# Designing a minibinder for an ArsR/SmtB family transcription factor

The target is an ArsR/SmtB family transcription factor from the Brucella/Ochrobactrum group.

Target sequence: MIQNDIFKALSDPTRRTIFEKLASGSMNAVTLRQGMEISQPAMSQHLSVLRNAKLVREERQGRFVNYEVDPEGLALIAEWLAKYRAYWPARIDALKILLKDMDQ

Starting binder: SEAEELLEEIEELNKLVQSLIKAAEKTSNPGKRISIIVDIYEIDVEKDELVDRILELAEEEAEESQ

Co-folded model of the target and the binder:
């Protein structure tokens, strides 16, 4: 599931912090690291994970690279939520049937 | 029974998720909305673990019944 990659990327507290900073506005990796106690290679790896999950994208301005929230990732999250709301009522009903069969 | 108690817990978590969905729909801040949605996902993982435990209990009962 593509949605698994998104939630795995956001399960890390450092990557959630990065995403929240970018939700406030695009910025380059140097600015993003300010106030965070992580190395430049670690930041680069976190951004790669977020980019591969479609949560952030690069915005090139000449020679400079800024990062911003990727609308595709947000759309995939919304799609996941809509599908999952329909899924659970059916699953609960199946579990109730299972428990009735156990009593017999 | 333990299985019935676990199902009740799942139903309570579903109620919590519904309230979190409503909160996410009301927030305009994208970062805050995503944080709520991650919470929903983490609760969903917990619900899956509870389902797995119910299924384990059902399997144990079937083995005991021959």
């Amino acid at each position: 599931m593509i949605q698994n990659d998104i939630f795995k990327a956001l399960s890390d507290p450092t990557r959630r912090t990065i995403f929240e900073k970018l939700a406030s506005g695009s910025m380059n990796a140097v600015t993003l690291r300010q106030g965070m106690e992580i190395s430049q290679p670690a930041m680069s790896q976190h951004l790669s994970v977020l980019r591969n999950a479609k949560l952030v994208r690069e915005e090139r301005q000449g020679r400079f690279v800024n990062y911003e929230v990727d609308p595709e990732g947000l759309a995939l999250i919304a799609e996941w939520l809509a599908k999952y709301r329909a899924y659970w009522p059916a699953r609960i009903d199946a579990l109730k049937i299972l428990l009735k069969d156990m009593d017999q | 029974s333990e299985a019935e108690e676990l199902l009740e817990e799942i139903e309570e978590l579903n109620k919590l998720v519904q309230s979190l969905i409503k909160a996410a729909e009301k927030t305009s801040n994208p970062g805050k909305r995503i944080s709520i949605i991650v919470d929903i996902y983490e609760i969903d993982v917990e619900k899956d673990e509870l389902v797995d435990r119910i299924l384990e209990l059902a399997e144990e009962e079937a083995e005991e019944s021959q």

All structures and outcomes here come from computation, and none has been measured in the laboratory.

## Trial 1

Problem: What happens with histidine in place of the binder's Asn14?

Solution: The swap is predicted to improve binding and is kept. Asn14, in the first helix, only grazes the target's Trp88 and Ile92, whereas histidine rests against both. Its flat ring probably covers these nonpolar groups better than a small amide can.

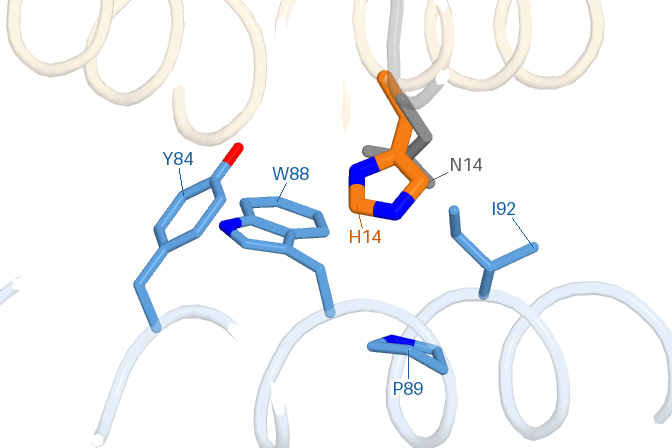
Histidine (orange) in place of Asn14 (gray), with the target's Tyr84, Trp88, Pro89 and Ile92 in blue. Only one of the repeated predictions is pictured each time, with dashes for its possible hydrogen bonds; the text follows the consensus of the predictions, so the two can differ.

## Trial 2

Problem: How does the second helix fare with methionine in place of Lys47 and serine in place of Val51?

Solution: The pair ranks better, and both swaps stay. Methionine gives up lysine's hydrogen bond to the target's Tyr84 but lays an uncharged chain against that ring and Trp88. Serine trades valine's packing for a hydrogen bond to the target's Arg91, which loses its salt bridge with the binder's Asp48. Meanwhile the binder's His14 shifts from Trp88 to hydrogen-bond with Tyr84. Neither swap can be credited alone.

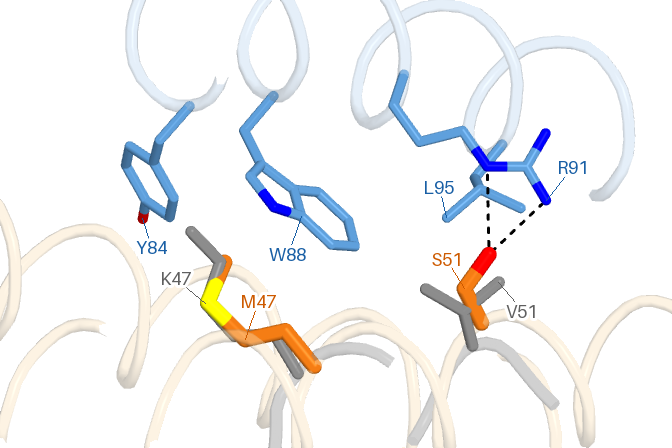
Methionine in place of Lys47 and serine in place of Val51, near the target's Tyr84, Trp88 and Arg91.

## Trial 3

Problem: What does glutamine in place of Ile40 do?

Solution: Predicted affinity decreases sharply, so Ile40 remains. Isoleucine sits against the target's Trp80 and Leu81, while glutamine touches only Trp80. The likely cost is a polar amide in a greasy patch, with no hydrogen bond across the interface to compensate.

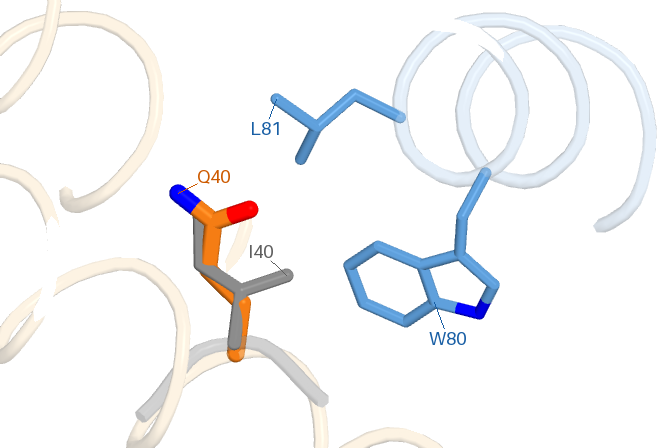
Glutamine in place of Ile40, beside the target's Trp80 and Leu81.

## Trial 4

Problem: How does leucine in place of Tyr41 compare?

Solution: It ranks far worse than the best design so far and is dropped. Leucine still meets the target's Phe7 and Trp80 but cannot make tyrosine's hydrogen bond to the target's Asn4. It may also fit less snugly between the two aromatic side chains.

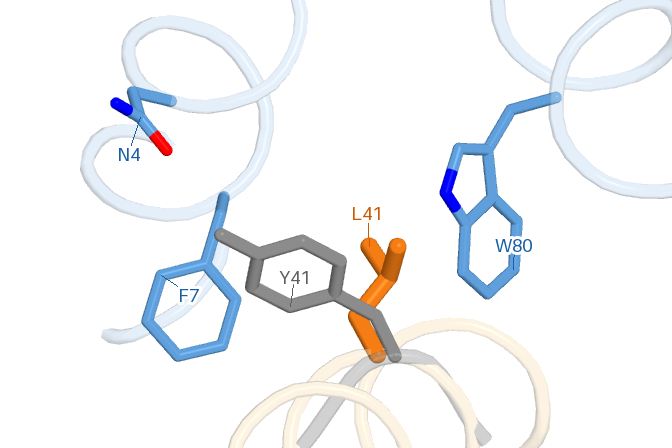
Leucine in place of Tyr41, with the target's Asn4, Phe7 and Trp80.

## Trial 5

Problem: What follows from aspartate in place of Glu4 and arginine in place of Ser35?

Solution: The swaps are predicted to be tolerated, without a gain, and are set aside. The shorter aspartate loses touch with the target's Leu99 and remains near the like-charged Asp103. Arginine replaces serine's hydrogen bonds to the target's Arg16 with a second positive charge. These contacts look less favorable and do not explain the even result.

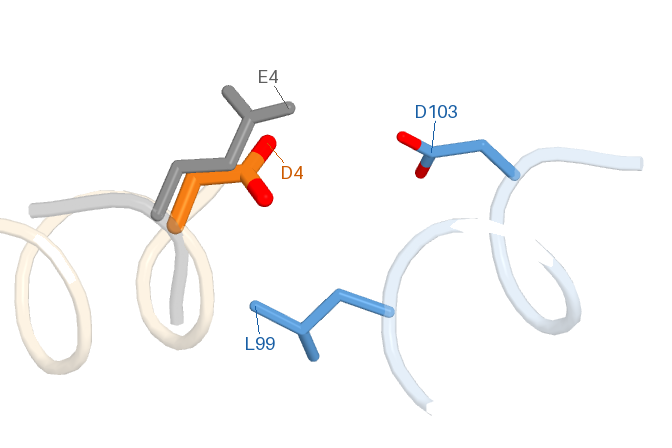
Aspartate in place of Glu4, near the target's Leu99 and Asp103.

## Trial 6

Problem: What about tryptophan in place of Tyr41 and valine in place of Met47?

Solution: Together they are predicted to be very damaging, and neither is kept. Tryptophan holds the target's Phe7 and Trp80 and reaches Lys8, but loses the bond to Asn4. The target's Tyr84 loses contact with both binder position 47 and His14. Either swap could be responsible, although this and the leucine result would fit a site that prefers tyrosine's size and shape.

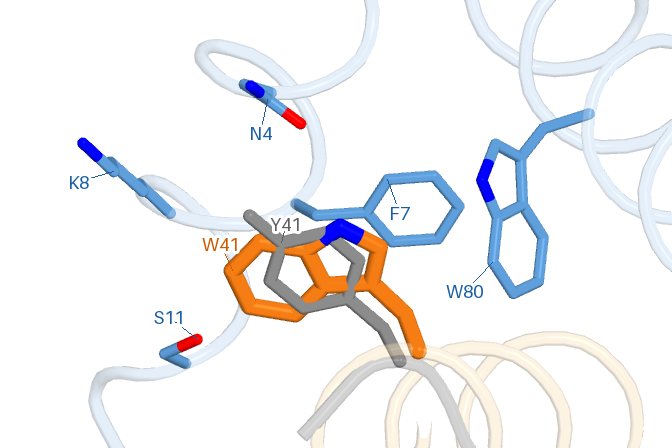
Tryptophan in place of Tyr41, among the target's Asn4, Phe7, Lys8 and Trp80.

## Trial 7

Problem: Does glutamate in place of Asp44 make a difference?

Solution: The design ranks about the same, so Asp44 stays. Both acids lie against the target's Trp80 and Tyr84 and hydrogen-bond to Trp88. Glutamate adds packing on Trp88, perhaps offset by the binder's Ile21 losing the target's Leu81 and Arg85.

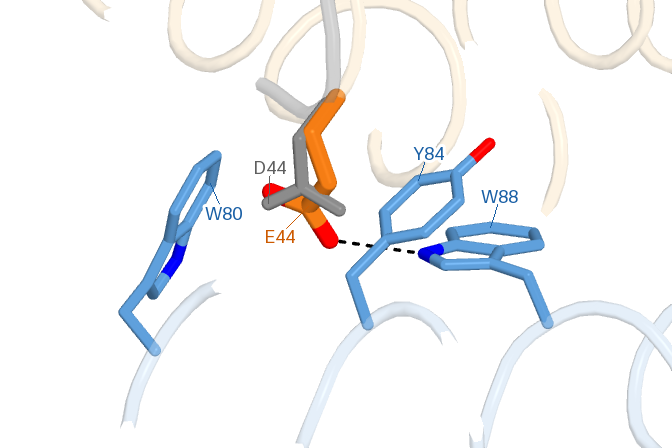
Glutamate in place of Asp44, with the target's Trp80, Tyr84 and Trp88.

## Trial 8

Problem: What comes of phenylalanine in place of Ile10 and valine in place of Ile34?

Solution: The combination is predicted to diminish binding greatly and is discarded. Valine retains the target's Phe19 and Ile77. Phenylalanine extends to the target's Leu95, but the binder's Leu7 loses that contact, and His14 and Met47 lose their packing on the target's Tyr84. The bulky ring may crowd its neighbors, though the swaps are not tested separately.

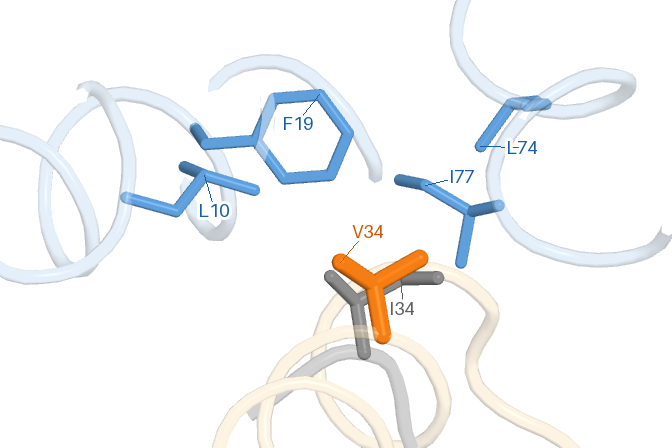
Valine in place of Ile34, near the target's Phe19 and Ile77.

## Trial 9

Problem: How does the binder fare with glutamine in place of His14 and leucine in place of Val38?

Solution: It ranks worse, and the best design so far stands. Leucine meets the same target residues as valine: Phe7, Leu10 and Arg16. Glutamine keeps the target's Ile92 but loses histidine's packing and hydrogen bond with Tyr84, a plausible but unproven cause.

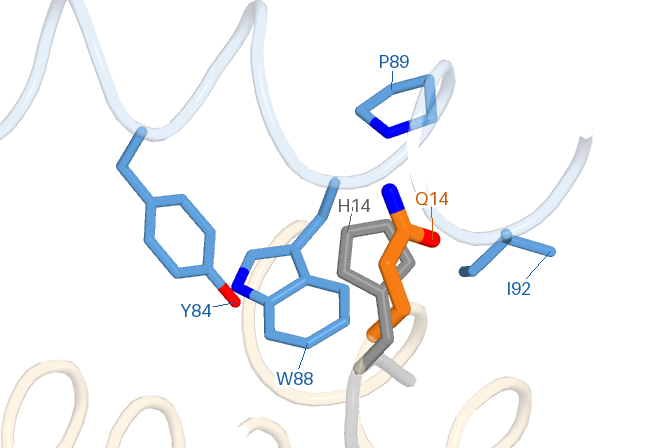
Glutamine in place of His14, near the target's Tyr84 and Ile92.

## Trial 10

Problem: What is the effect of lysine in place of Glu4 and valine in place of Ile40?

Solution: Predicted affinity barely moves, and neither swap is adopted. Lysine turns a repulsion with the target's Asp103 into a salt bridge, while valine keeps the target's Trp80 and loses Leu81. The effects may cancel. Since glutamine at 40 also loses Leu81 and fares much worse, staying nonpolar seems to matter more than that contact.

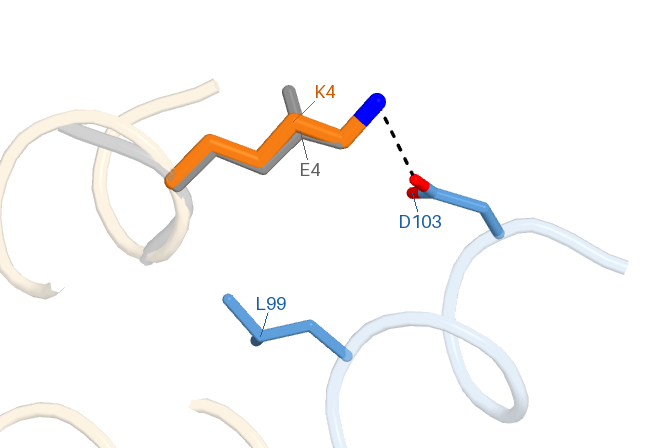
Lysine in place of Glu4, with the target's Leu99 and Asp103.

## Trial 11

Problem: What changes with valine in place of Ile37?

Solution: The swap is predicted to be neutral and is not carried forward. Valine still touches the target's Phe7, Ile77 and Trp80, so either branched, nonpolar side chain appears adequate.

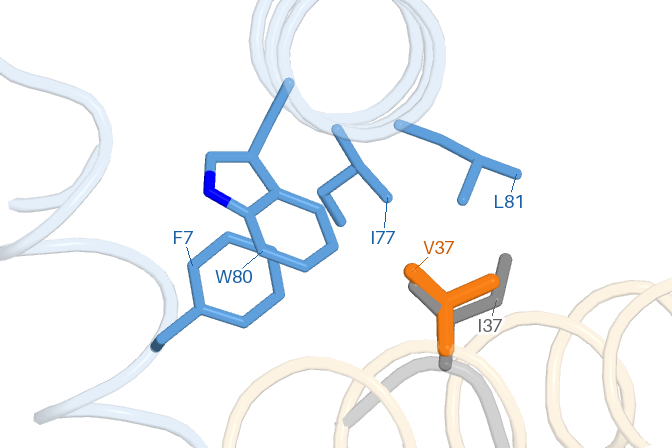
Valine in place of Ile37, among the target's Phe7, Ile77 and Trp80.

## Trial 12

Problem: What results from threonine in place of Ile34 and tyrosine in place of Asp44?

Solution: The design ranks level with the best so far, which is retained. Threonine keeps the target's Phe19 but loses Ile77. Tyrosine exchanges the hydrogen bond to the target's Trp88 for packing, while the binder's His14 and Val17 part from the target's Tyr84. The new ring's contacts with Trp80, Tyr84 and Trp88 may make up for these losses.

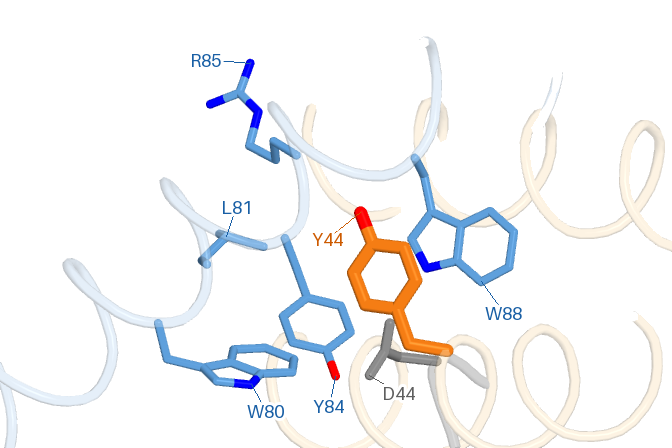
Tyrosine in place of Asp44, beside the target's Trp80, Tyr84 and Trp88.

## Trial 13

Problem: What happens with arginine in place of Ser35 and tyrosine in place of Val38?

Solution: These swaps are predicted to boost binding, and both are kept. Tyrosine preserves valine's contacts with the target's Phe7, Leu10 and Arg16 and adds Ser11. Arginine forfeits serine's hydrogen bonds to the like-charged Arg16 but forms a salt bridge with the target's Glu20. Arg35 brings no gain in trial 5, which hints at tyrosine's broader coverage without isolating it. The binder's Tyr41 also loses its bond to the target's Asn4, so that bond appears dispensable.

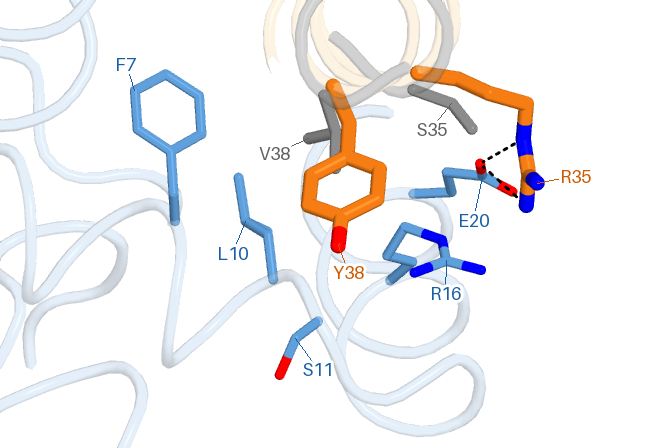
Arginine in place of Ser35 and tyrosine in place of Val38, near the target's Phe7, Leu10, Ser11, Arg16 and Glu20.

## Trial 14

Problem: How do threonine in place of Ile10 and lysine in place of Glu11 compare?

Solution: They are predicted to be tolerated but bring no advantage, and are left out. Threonine keeps the target's Ile92 and loses Trp88. Lysine gives up the salt bridge to the target's Lys96 and leans on Ile92. New packing by the binder's Ser51, Ile54 and Leu55 may compensate.

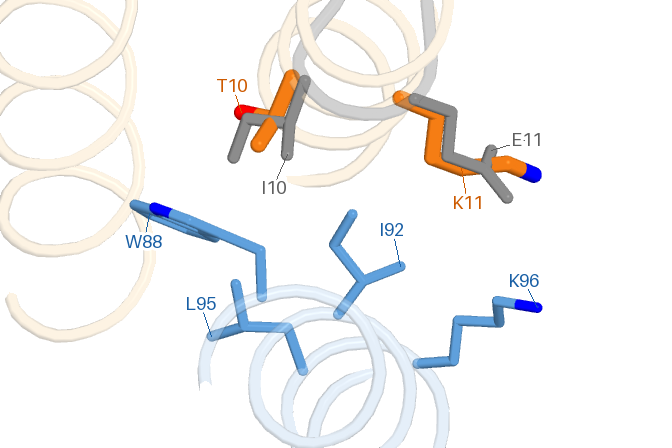
Threonine in place of Ile10 and lysine in place of Glu11, near the target's Trp88, Ile92 and Lys96.

## Trial 15

Problem: What do alanine in place of Val17 and threonine in place of Pro30 do?

Solution: Predicted affinity increases, and both swaps go forward. Alanine still touches the target's Tyr84. Proline, early in the second helix, only skims the target's Phe19 and Ala23, whereas threonine settles against Ala23 and Leu74. The binder's Ile34 also gains the target's Leu74, and Ile37 regains Trp80, although Arg35 loses its salt bridge. Closer seating of this helix may explain the pair's gain.

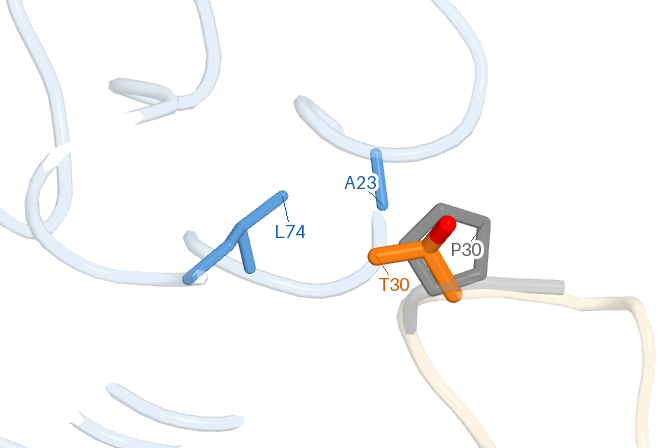
Threonine in place of Pro30, with the target's Ala23 and Leu74.

## Trial 16

Problem: What about methionine in place of both Ala3 and Glu11?

Solution: The ranking hardly changes, and the swaps are not adopted. The binder's Met3 adds the target's Met102 to an existing contact with Leu99. Met11 rests against the target's Lys96 instead of forming a salt bridge, so added packing may balance the lost attraction.

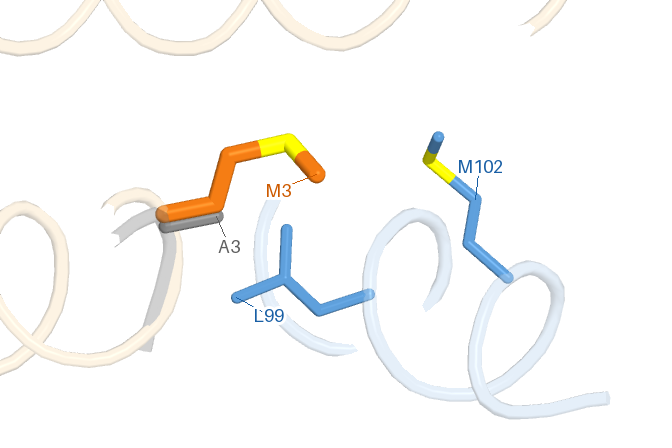
Methionine in place of Ala3, near the target's Leu99 and Met102.

## What this target wants

The best design overall comes from trial 15 and carries His14, Ala17, Thr30, Arg35, Tyr38, Met47 and Ser51. It ranks far better than the start, and its interface is predicted with confidence.

Final binder: SEAEELLEEIEELHKLAQSLIKAAEKTSNTGKRIRIIYDIYEIDVEMDELSDRILELAEEEAEESQ

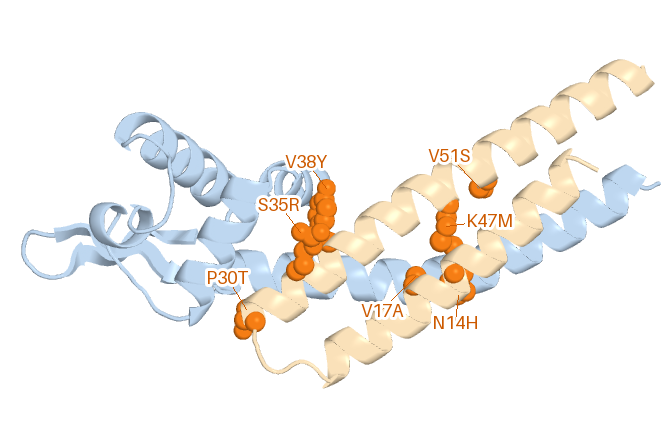
The final complex, with the target pale blue, the binder pale orange and side chains that differ from the start as orange spheres.

The predictions favor a largely nonpolar binder face over the target's aromatic residues. Around the target's Phe7 and Trp80, they favor branched, nonpolar side chains at binder positions 37 and 40 and tyrosine at 41. Around the target's Tyr84, Trp88 and Ile92, they favor histidine at binder position 14.

Other preferences rest on paired swaps: Met47 with Ser51, which hydrogen-bonds to the target's Arg91; Arg35 with Tyr38, whose ring covers the target's Phe7, Leu10 and Ser11; and Ala17 with Thr30, which reaches the target's Ala23 and Leu74. Binder positions 4, 11 and 44 appear permissive, and extra salt bridges or contacts do not reliably help.

The predictions argue against glutamine at 40 and leucine at 41. Less certainly, they discourage a bulky ring at 10, tryptophan at 41, and swaps that pull the binder's His14 and Met47 off the target's Tyr84 without replacing that packing.